Client: A phenylalanine sits among arginines and polar loops at the site on my target, an RcnB family protein from Rhodobacterales. I want to understand what suits that surface.

The target sequence: MKFFLTALTALALSAGAAAAQERKIGSYTAMIGPQDLVNSSGKRLTSAGAILAQDRANYHRFGIRQQGDQGDPWFGARGQRAAIPSLVQMPDWAAKRIVTQGAFVFVTVYATPDGQMTRLHVQIPG

My starting minibinder: DDDADDDADDADGADAAAHTLPGKLKRIRGLAEVTAEAMRGQSPFMIRYYMSQFLSLVYRILQ

Backbone model:
Amino acid sequence: MKFFLTALTALALSAGAAAAQERKIGSYTAMIGPQDLVNSSGKRLTSAGAILAQDRANYHRFGIRQQGDQGDPWFGARGQRAAIPSLVQMPDWAAKRIVTQGAFVFVTVYATPDGQMTRLHVQIPG
Amino acid sequence: DDDADDDADDADGADAAAHTLPGKLKRIRGLAEVTAEAMRGQSPFMIRYYMSQFLSLVYRILQ
């Protein structure tokens, strides 16, 4: 019974190794403003990943956009936006700035050849 | 660590609440708090900029 679970784990690890072959599939810019620092219920957000997810919800769901905001082809649906917090990567200083005051950000999107998104690399230009 | 994740954006209950007048007012209150935070210690020019931005966002939310 338990040896089947061990075999499944080994297969999952092998598939994970194959998924590590990511490439850039595109990018977008976003102006992280006050509307992104609170969620859609008005609660203050405390992580950069949550704020970036809210930015895409404001853009796609609510049509709330600022100069410097670009569209994207990946985050039109709520389920896709819900993945953003687990995918974002940025240095601690950038995360702190985003959480405290917002920032203009450049987001690069990575995925495997089969289209599974693997990470969002977040930069504050300048 | 509180997240903007799933329950904040498009959750079934949150989606319905976000479109109700009480939910919109709750969102505007949170927006006002972060706007006031951003204005603290700023020049009169930047305060007017943040207030203008806030009013535009209120208009968008109330639609």

Consultant: None of these binders has been made or assayed, so every structure and binding effect here is a prediction. The starting design is our reference until a variant beats it.

Client: Binder R27 rests against target S40 and F62 and hydrogen-bonds to N58. Binder D2 grazes target T46, and D9 meets target A57. Classify predicted binding for D2E+D9E+R27H: increased, decreased, or unchanged?

Consultant: Decreased, with no reliable placement in the model. Histidine may lack arginine's reach, though the longer acids could also contribute.

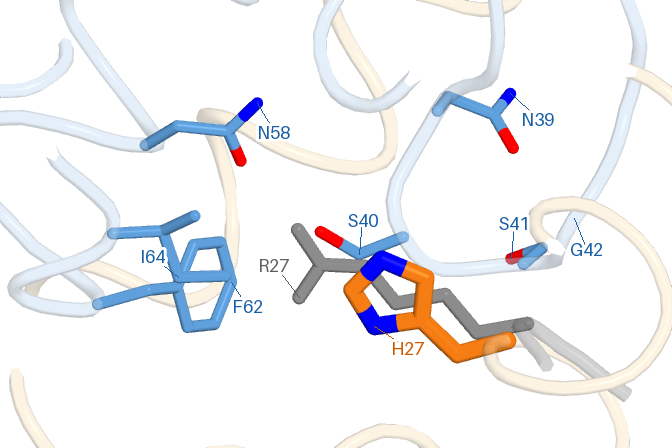
R27H near target S40, N58 and F62, with old side chains gray, new ones orange and target residues blue. Throughout, dashed lines are the polar contacts of just the one model drawn; only those that persist from model to model count as bonds in the text.

Client: Binder A11 brushes target R78, and G30 skims target V38 and G42. Judge A11D+G30R: does predicted binding drop?

Consultant: Yes, it drops sharply, and the pose is uncertain. Glycine may allow a close approach that a side chain obstructs.

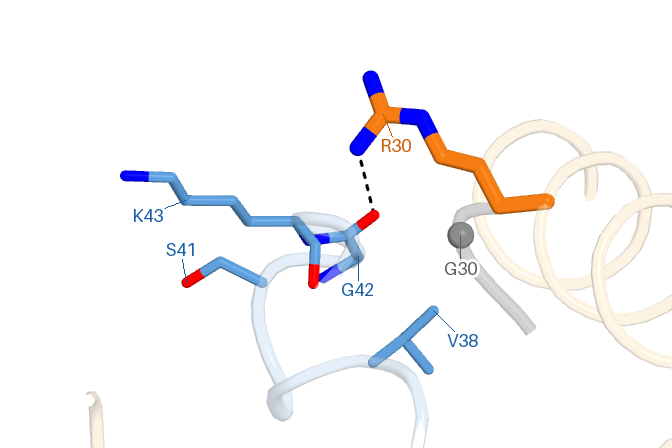
G30R beside target V38, S41 and G42.

Client: Binder L31 and Q53 both lean on target P34, while A8 grazes target N39, S40 and Q54. Is A8D+L31R+Q53L a predicted upgrade?

Consultant: No, a large downgrade, without a dependable pose. Putting a charge against proline's nonpolar ring is one possible cost.

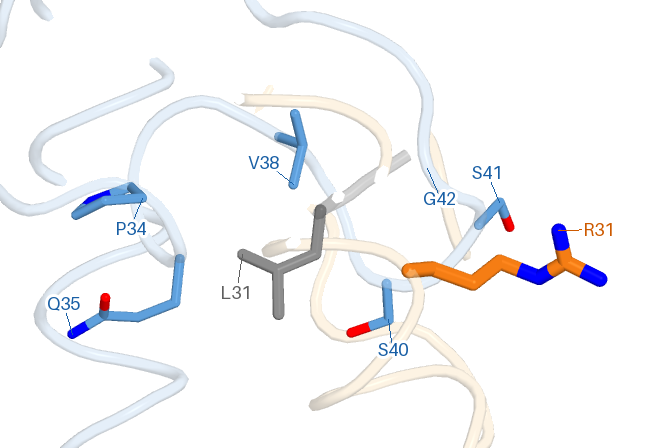
L31R near target P34, Q35 and V38.

Client: Binder D10 lightly touches target R61 and R78. With D2 and R27 replaced too, is D2Y+D10Y+R27L expected to bind less or more avidly than the reference?

Consultant: Much less avidly, and its placement is unresolved. It gives up acids facing a basic surface and R27's hydrogen bonding; either could matter.

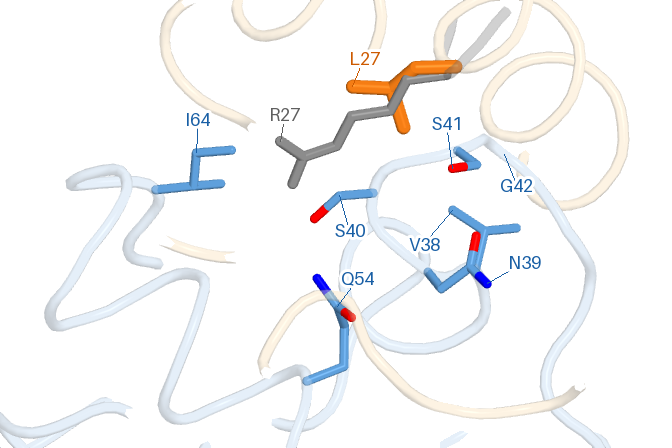
R27L near target N39, S40 and S41.

Client: Binder D1 skims target T46, and A8 and R27 sit as before. Quick check on D1N+A8G+R27M: gain, loss, or wash?

Consultant: A large predicted loss, with no trustworthy pose. Methionine is long but lacks arginine's hydrogen-bond donors. R27 never changes alone, so its importance remains an inference.

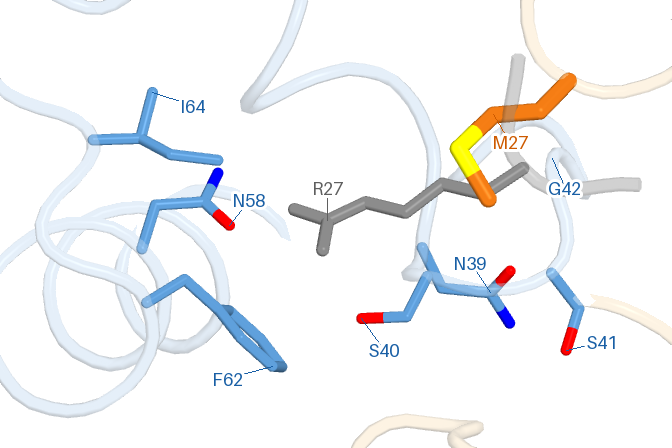
R27M near target S40, N58 and F62.

Client: Binder E37 forms a salt bridge with target R44, L57 contacts target Q35, and L31 meets target P34. How would you classify predicted binding for L31F+E37L+L57F?

Consultant: Greatly decreased, with no clear docking. Leucine cannot make that salt bridge, and the rings may crowd the interface.

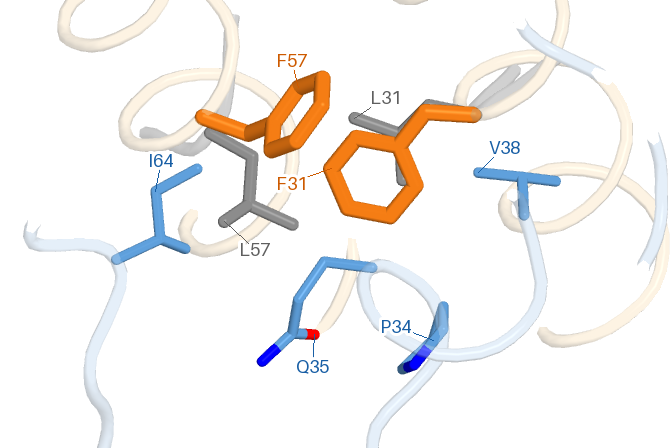
L31F+L57F near target P34, Q35 and I64.

Client: Binder A18 just reaches target S40, R61 and F62, and Q53 lies against target P34. Does predicted binding drop with A18L+Q53L?

Consultant: No, it climbs, making this the reference. In a shifted pose, L18 settles against target S40 and F62, and L53 against P34 and Q66. Better nonpolar coverage probably helps. Q53L also appears in an earlier loser, so context matters.

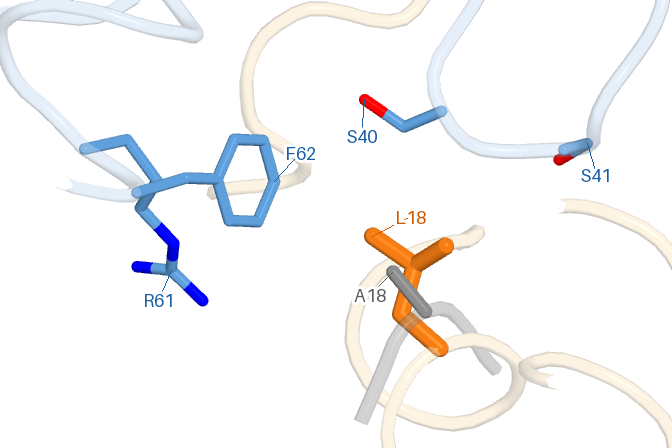
A18L beside target S40 and F62.

Client: Besides that new L18, binder A4 brushes target A50, and K26 grazes target S41 and G42. Is A4S+L18N+K26I an upgrade?

Consultant: No, a steep predicted downgrade, with no convincing pose. Polar asparagine is probably a poorer partner for target F62, though the other replacements may share the blame.

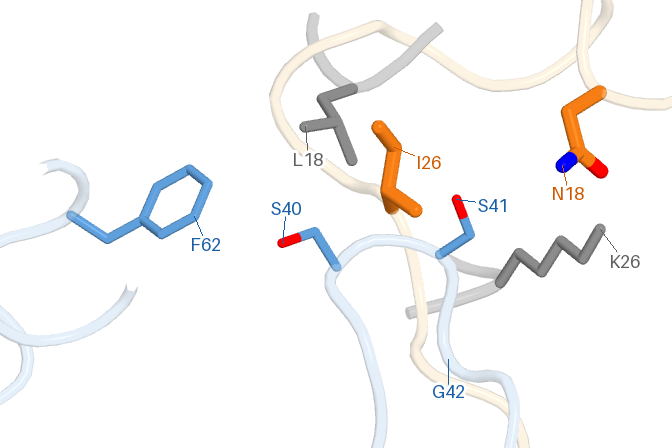
L18N+K26I near target S40, S41 and F62, with the variant laid onto the earlier pose.

Client: Binder Y49 skims target Q66, D7 has no lasting contact, and A4 brushes target A50. Would A4M+D7M+Y49R bind less or more avidly?

Consultant: Less avidly, the model predicts. The pose moves and none of the new residues holds a contact. Binder D10 gains a salt bridge to target R78, and A11 engages target A53 and Q54, so the contacts don't readily explain the decline.

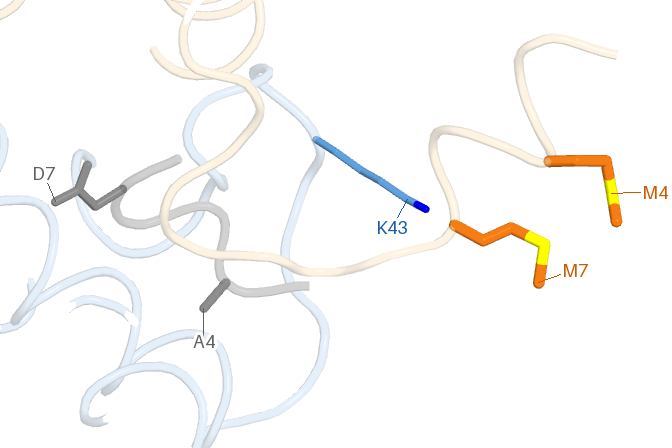
D7M+A4M with target K43, the old binder laid onto the new pose.

Client: Binder D9 now grazes target R78, R60 lies against target I64, and R27 keeps its original partners. D9A+R27H+R60Q: gain, loss, or wash?

Consultant: A predicted loss. A9 has no steady partner, and H27 keeps target S40 but loses F62 and N58. Q60 retains target I64 and hydrogen-bonds to R65's backbone, while binder E37 gains a salt bridge to target R44. Histidine's shorter reach plausibly outweighs those gains.

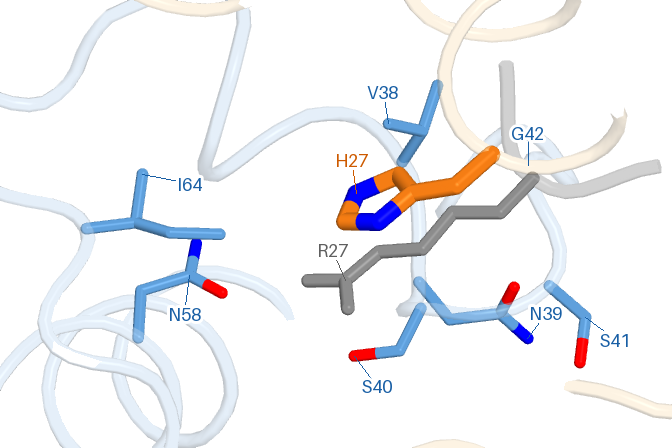
R27H near target S40 and N58.

Client: Binder D6 has no stable partner, and A4 and G30 touch the target only lightly. Classify predicted binding for A4G+D6N+G30A.

Consultant: Greatly decreased. N6 hydrogen-bonds to target S40, G4 brushes R61 and R78, and A30 presses on V38 and G42. But the pose shifts: binder R27 leaves target F62, and L31 and L53 leave P34. Even a methyl at binder position 30 may pry the surfaces apart.

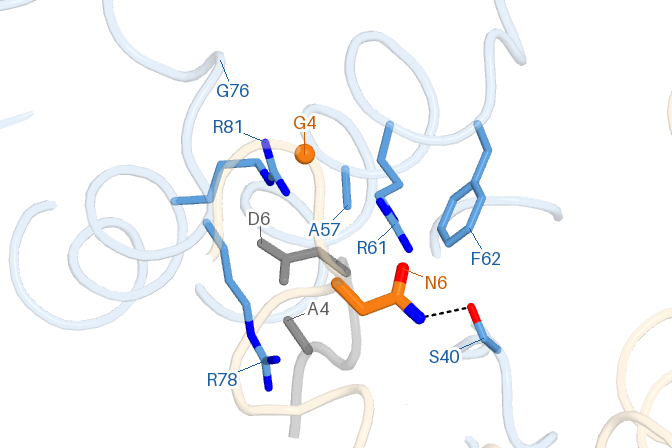
D6N+A4G near target S40, R61 and R78.

Client: Binder T35 grazes target P34, L55 makes no steady contact, and L57 rests on target Q35. Judge T35S+L55S+L57A: does predicted binding drop?

Consultant: No, it climbs, and this becomes the reference. S35 still grazes target P34, and S55 stays unengaged. Binder A57 meets target I64 and R60 gains G63, although L31 and L53 lose their packing against P34. Less bulk may let the helix settle, but the contacts give no clear explanation.

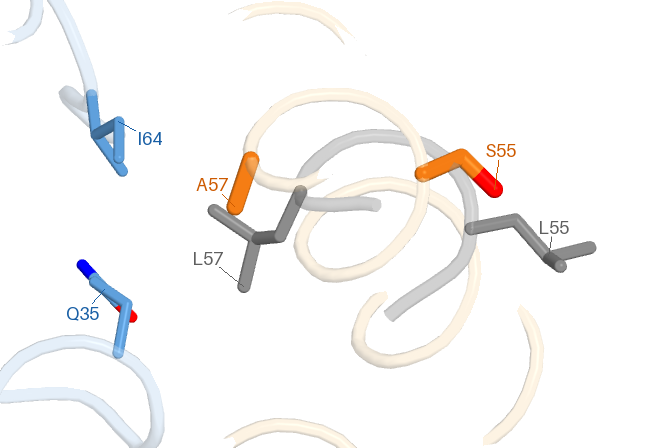
L57A+L55S with target Q35 and I64.

Client: Binder V34 nestles against target P34 and V38, K26 skims target S41 and G42, and A11 is unengaged. Is A11E+K26R+V34L an upgrade?

Consultant: No, a major predicted downgrade, and the docking is uncertain. Leucine may overfill the space that valine fits, though three changes blur the cause.

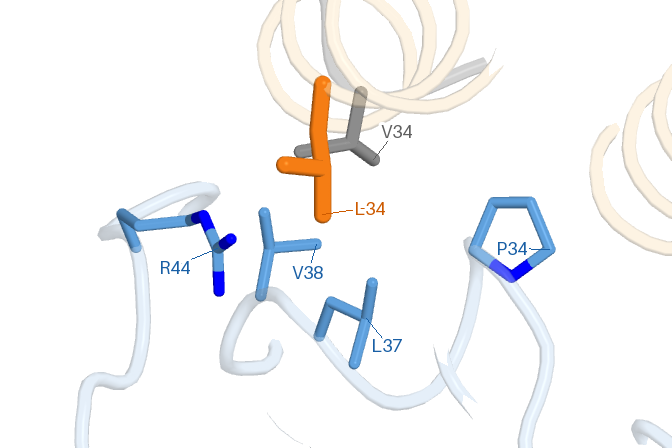
V34L beside target P34, L37 and V38.

Client: Binder D3 makes a salt bridge to target K43 and a backbone hydrogen bond with N39. Binder L31 contacts target Q35 and V38, and R60 contacts G63 and I64. Does D3S+L31V+R60I bind less or more avidly?

Consultant: More avidly by prediction, so it is the new reference. The pose shifts: S3 merely brushes target L45, V31 meets P34 and Q35, and I60 lies against I64. Binder L18 and H19 pick up target F62, while R27 trades its bond to N58 for one to S40's backbone. Snugger nonpolar packing may outweigh the lost salt bridge.

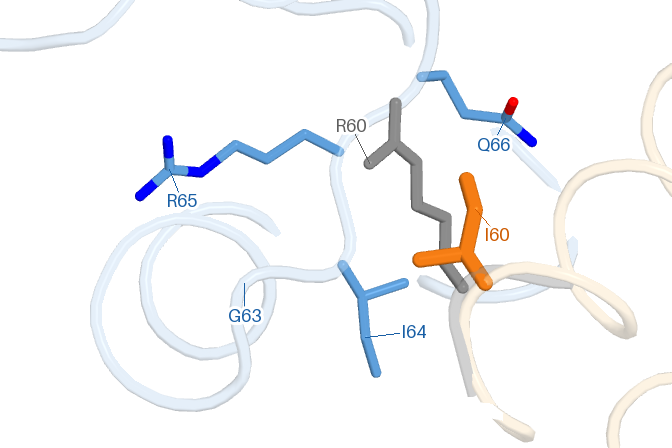
R60I near target G63 and I64, with the old binder laid onto the new pose.

Client: Binder A4 now tucks against target L45, A50 and A53. Binder L18 covers target S40 and F62, and A57 touches Q35. Quick check on A4D+L18D+A57L: gain, loss, or wash?

Consultant: A predicted loss. L57 reaches target Q35 and I64, but neither new aspartate holds a contact, and in the shifted pose binder D2 leaves target T46. Charge probably suits neither nonpolar patch.

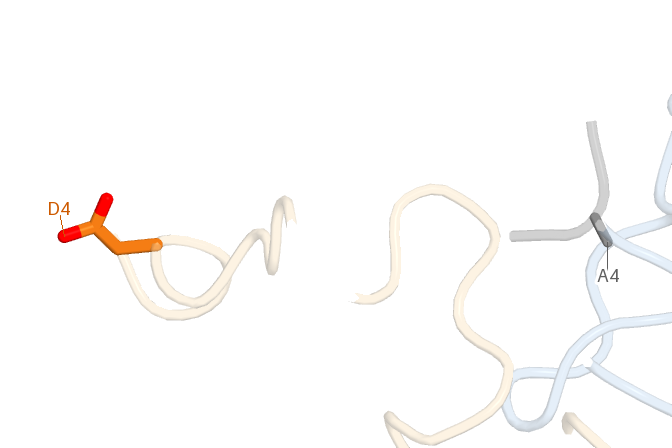
A4D, with the old binder laid onto the new pose and no target residue close enough to draw.

Client: Binder H19 contacts target F62, and G30 skims V38 and G42. Binder Y50 lies against target P34 and Q101, hydrogen-bonding to the latter's backbone. Classify predicted binding for H19M+G30W+Y50H.

Consultant: Greatly decreased, with no credible pose. Tryptophan fits the suspicion that position 30 lacks room, and histidine may not reach where tyrosine does.

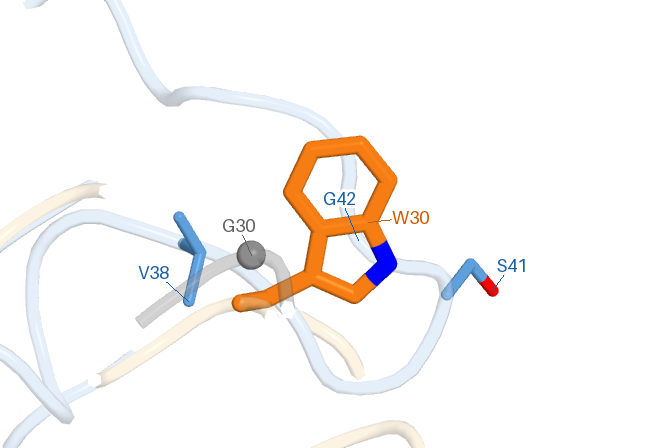
G30W beside target V38, S41 and G42.

Client: Binder D2 now hydrogen-bonds to side chains and backbone at target T46 and S47, while K26 grazes S41 and G42. Does predicted binding drop with D2S+K26Y?

Consultant: Yes, steeply, and the placement is unresolved. Serine probably cannot reproduce aspartate's network. Yet every variant replacing K26 also fares badly, so either change could be responsible.

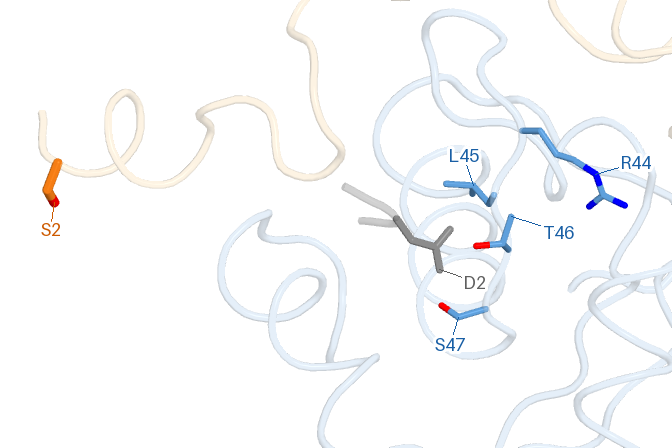
D2S near target T46 and S47, with the variant laid onto the earlier pose.

Client: Binder V31 meets target P34 and Q35, V34 touches target P34, L37, V38 and R44, and I60 rests on I64. Is V31Y+V34A+I60R an upgrade?

Consultant: No, a large predicted downgrade. Y31 keeps valine's partners, and R60 keeps target I64 while bonding to G63's backbone. But A34 retains only target L37, and binder D7 loses its salt bridges to target R61 and R81. Alanine plausibly underfills the patch.

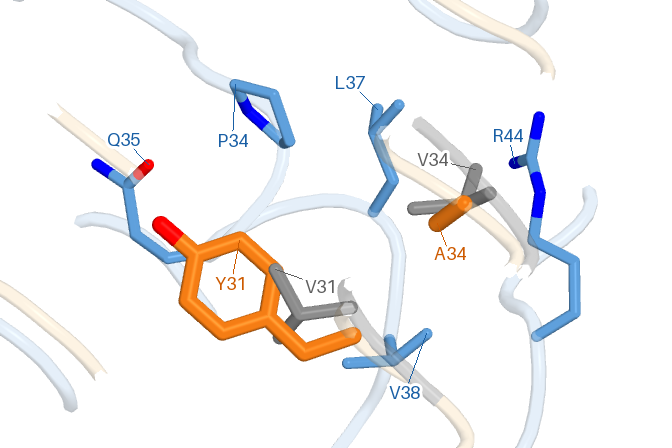
V34A+V31Y near target P34, L37 and V38.

Client: Besides those salt bridges, binder D7 touches target R78. Binder D5 contacts target N39, and F54 grazes P34. Would D5G+D7E+F54W bind less or more avidly?

Consultant: Less avidly, as modelled. G5 disengages, E7 makes only a backbone hydrogen bond with target N39, and W54 still just grazes P34. The pose shifts, with binder D6 replacing D2 at target T46. Keeping the charge apparently does not guarantee keeping the loop's geometry.

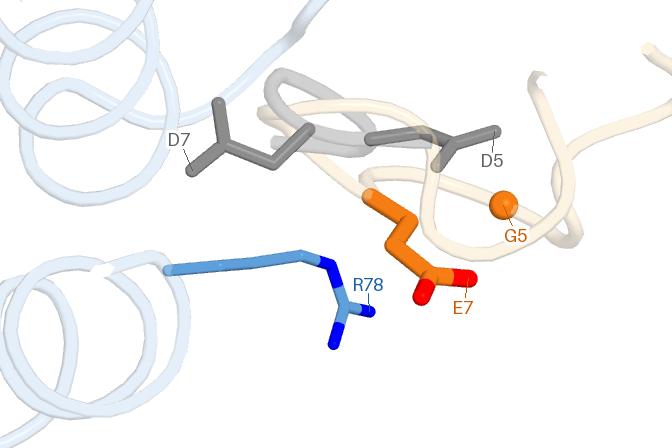
D7E+D5G with target R78, the old binder laid onto the new pose.

Client: Which design comes out best?

Consultant: The one accumulating A18L+Q53L, T35S+L55S+L57A and D3S+L31V+R60I. Its modelled interface is confident, and its predicted binding is far better than the starting design's.

Its sequence: DDSADDDADDADGADAALHTLPGKLKRIRGVAEVSAEAMRGQSPFMIRYYMSLFSSAVYIILQ

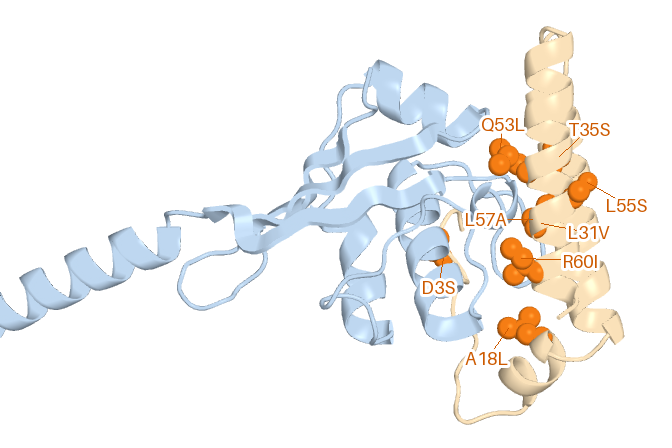
The final complex, with the target pale blue, the binder pale orange and side chains that differ from the start as orange spheres.

Client: So what does this target want from a binder?

Consultant: The predictions favor well-fitted nonpolar contacts surrounded by polar anchors, though the replacements come in groups and individual credit is uncertain. Target F62 takes binder L18, H19 and R27, with that arginine also bonding to target S40. The patch around target P34 takes valines at binder positions 31 and 34, plus Y50 and L53. Target I64 takes binder I60 and I61, with a small alanine at 57.

Around these, the predictions favor binder aspartates at 7, 10 and 15 facing target R61, D2 at target T46 and S47, and E37 opposite target R44. They favor keeping binder G30, K26 and A4. They count against polar residues at binder position 18, large or charged ones at 31, resizing V34, and giving up R27.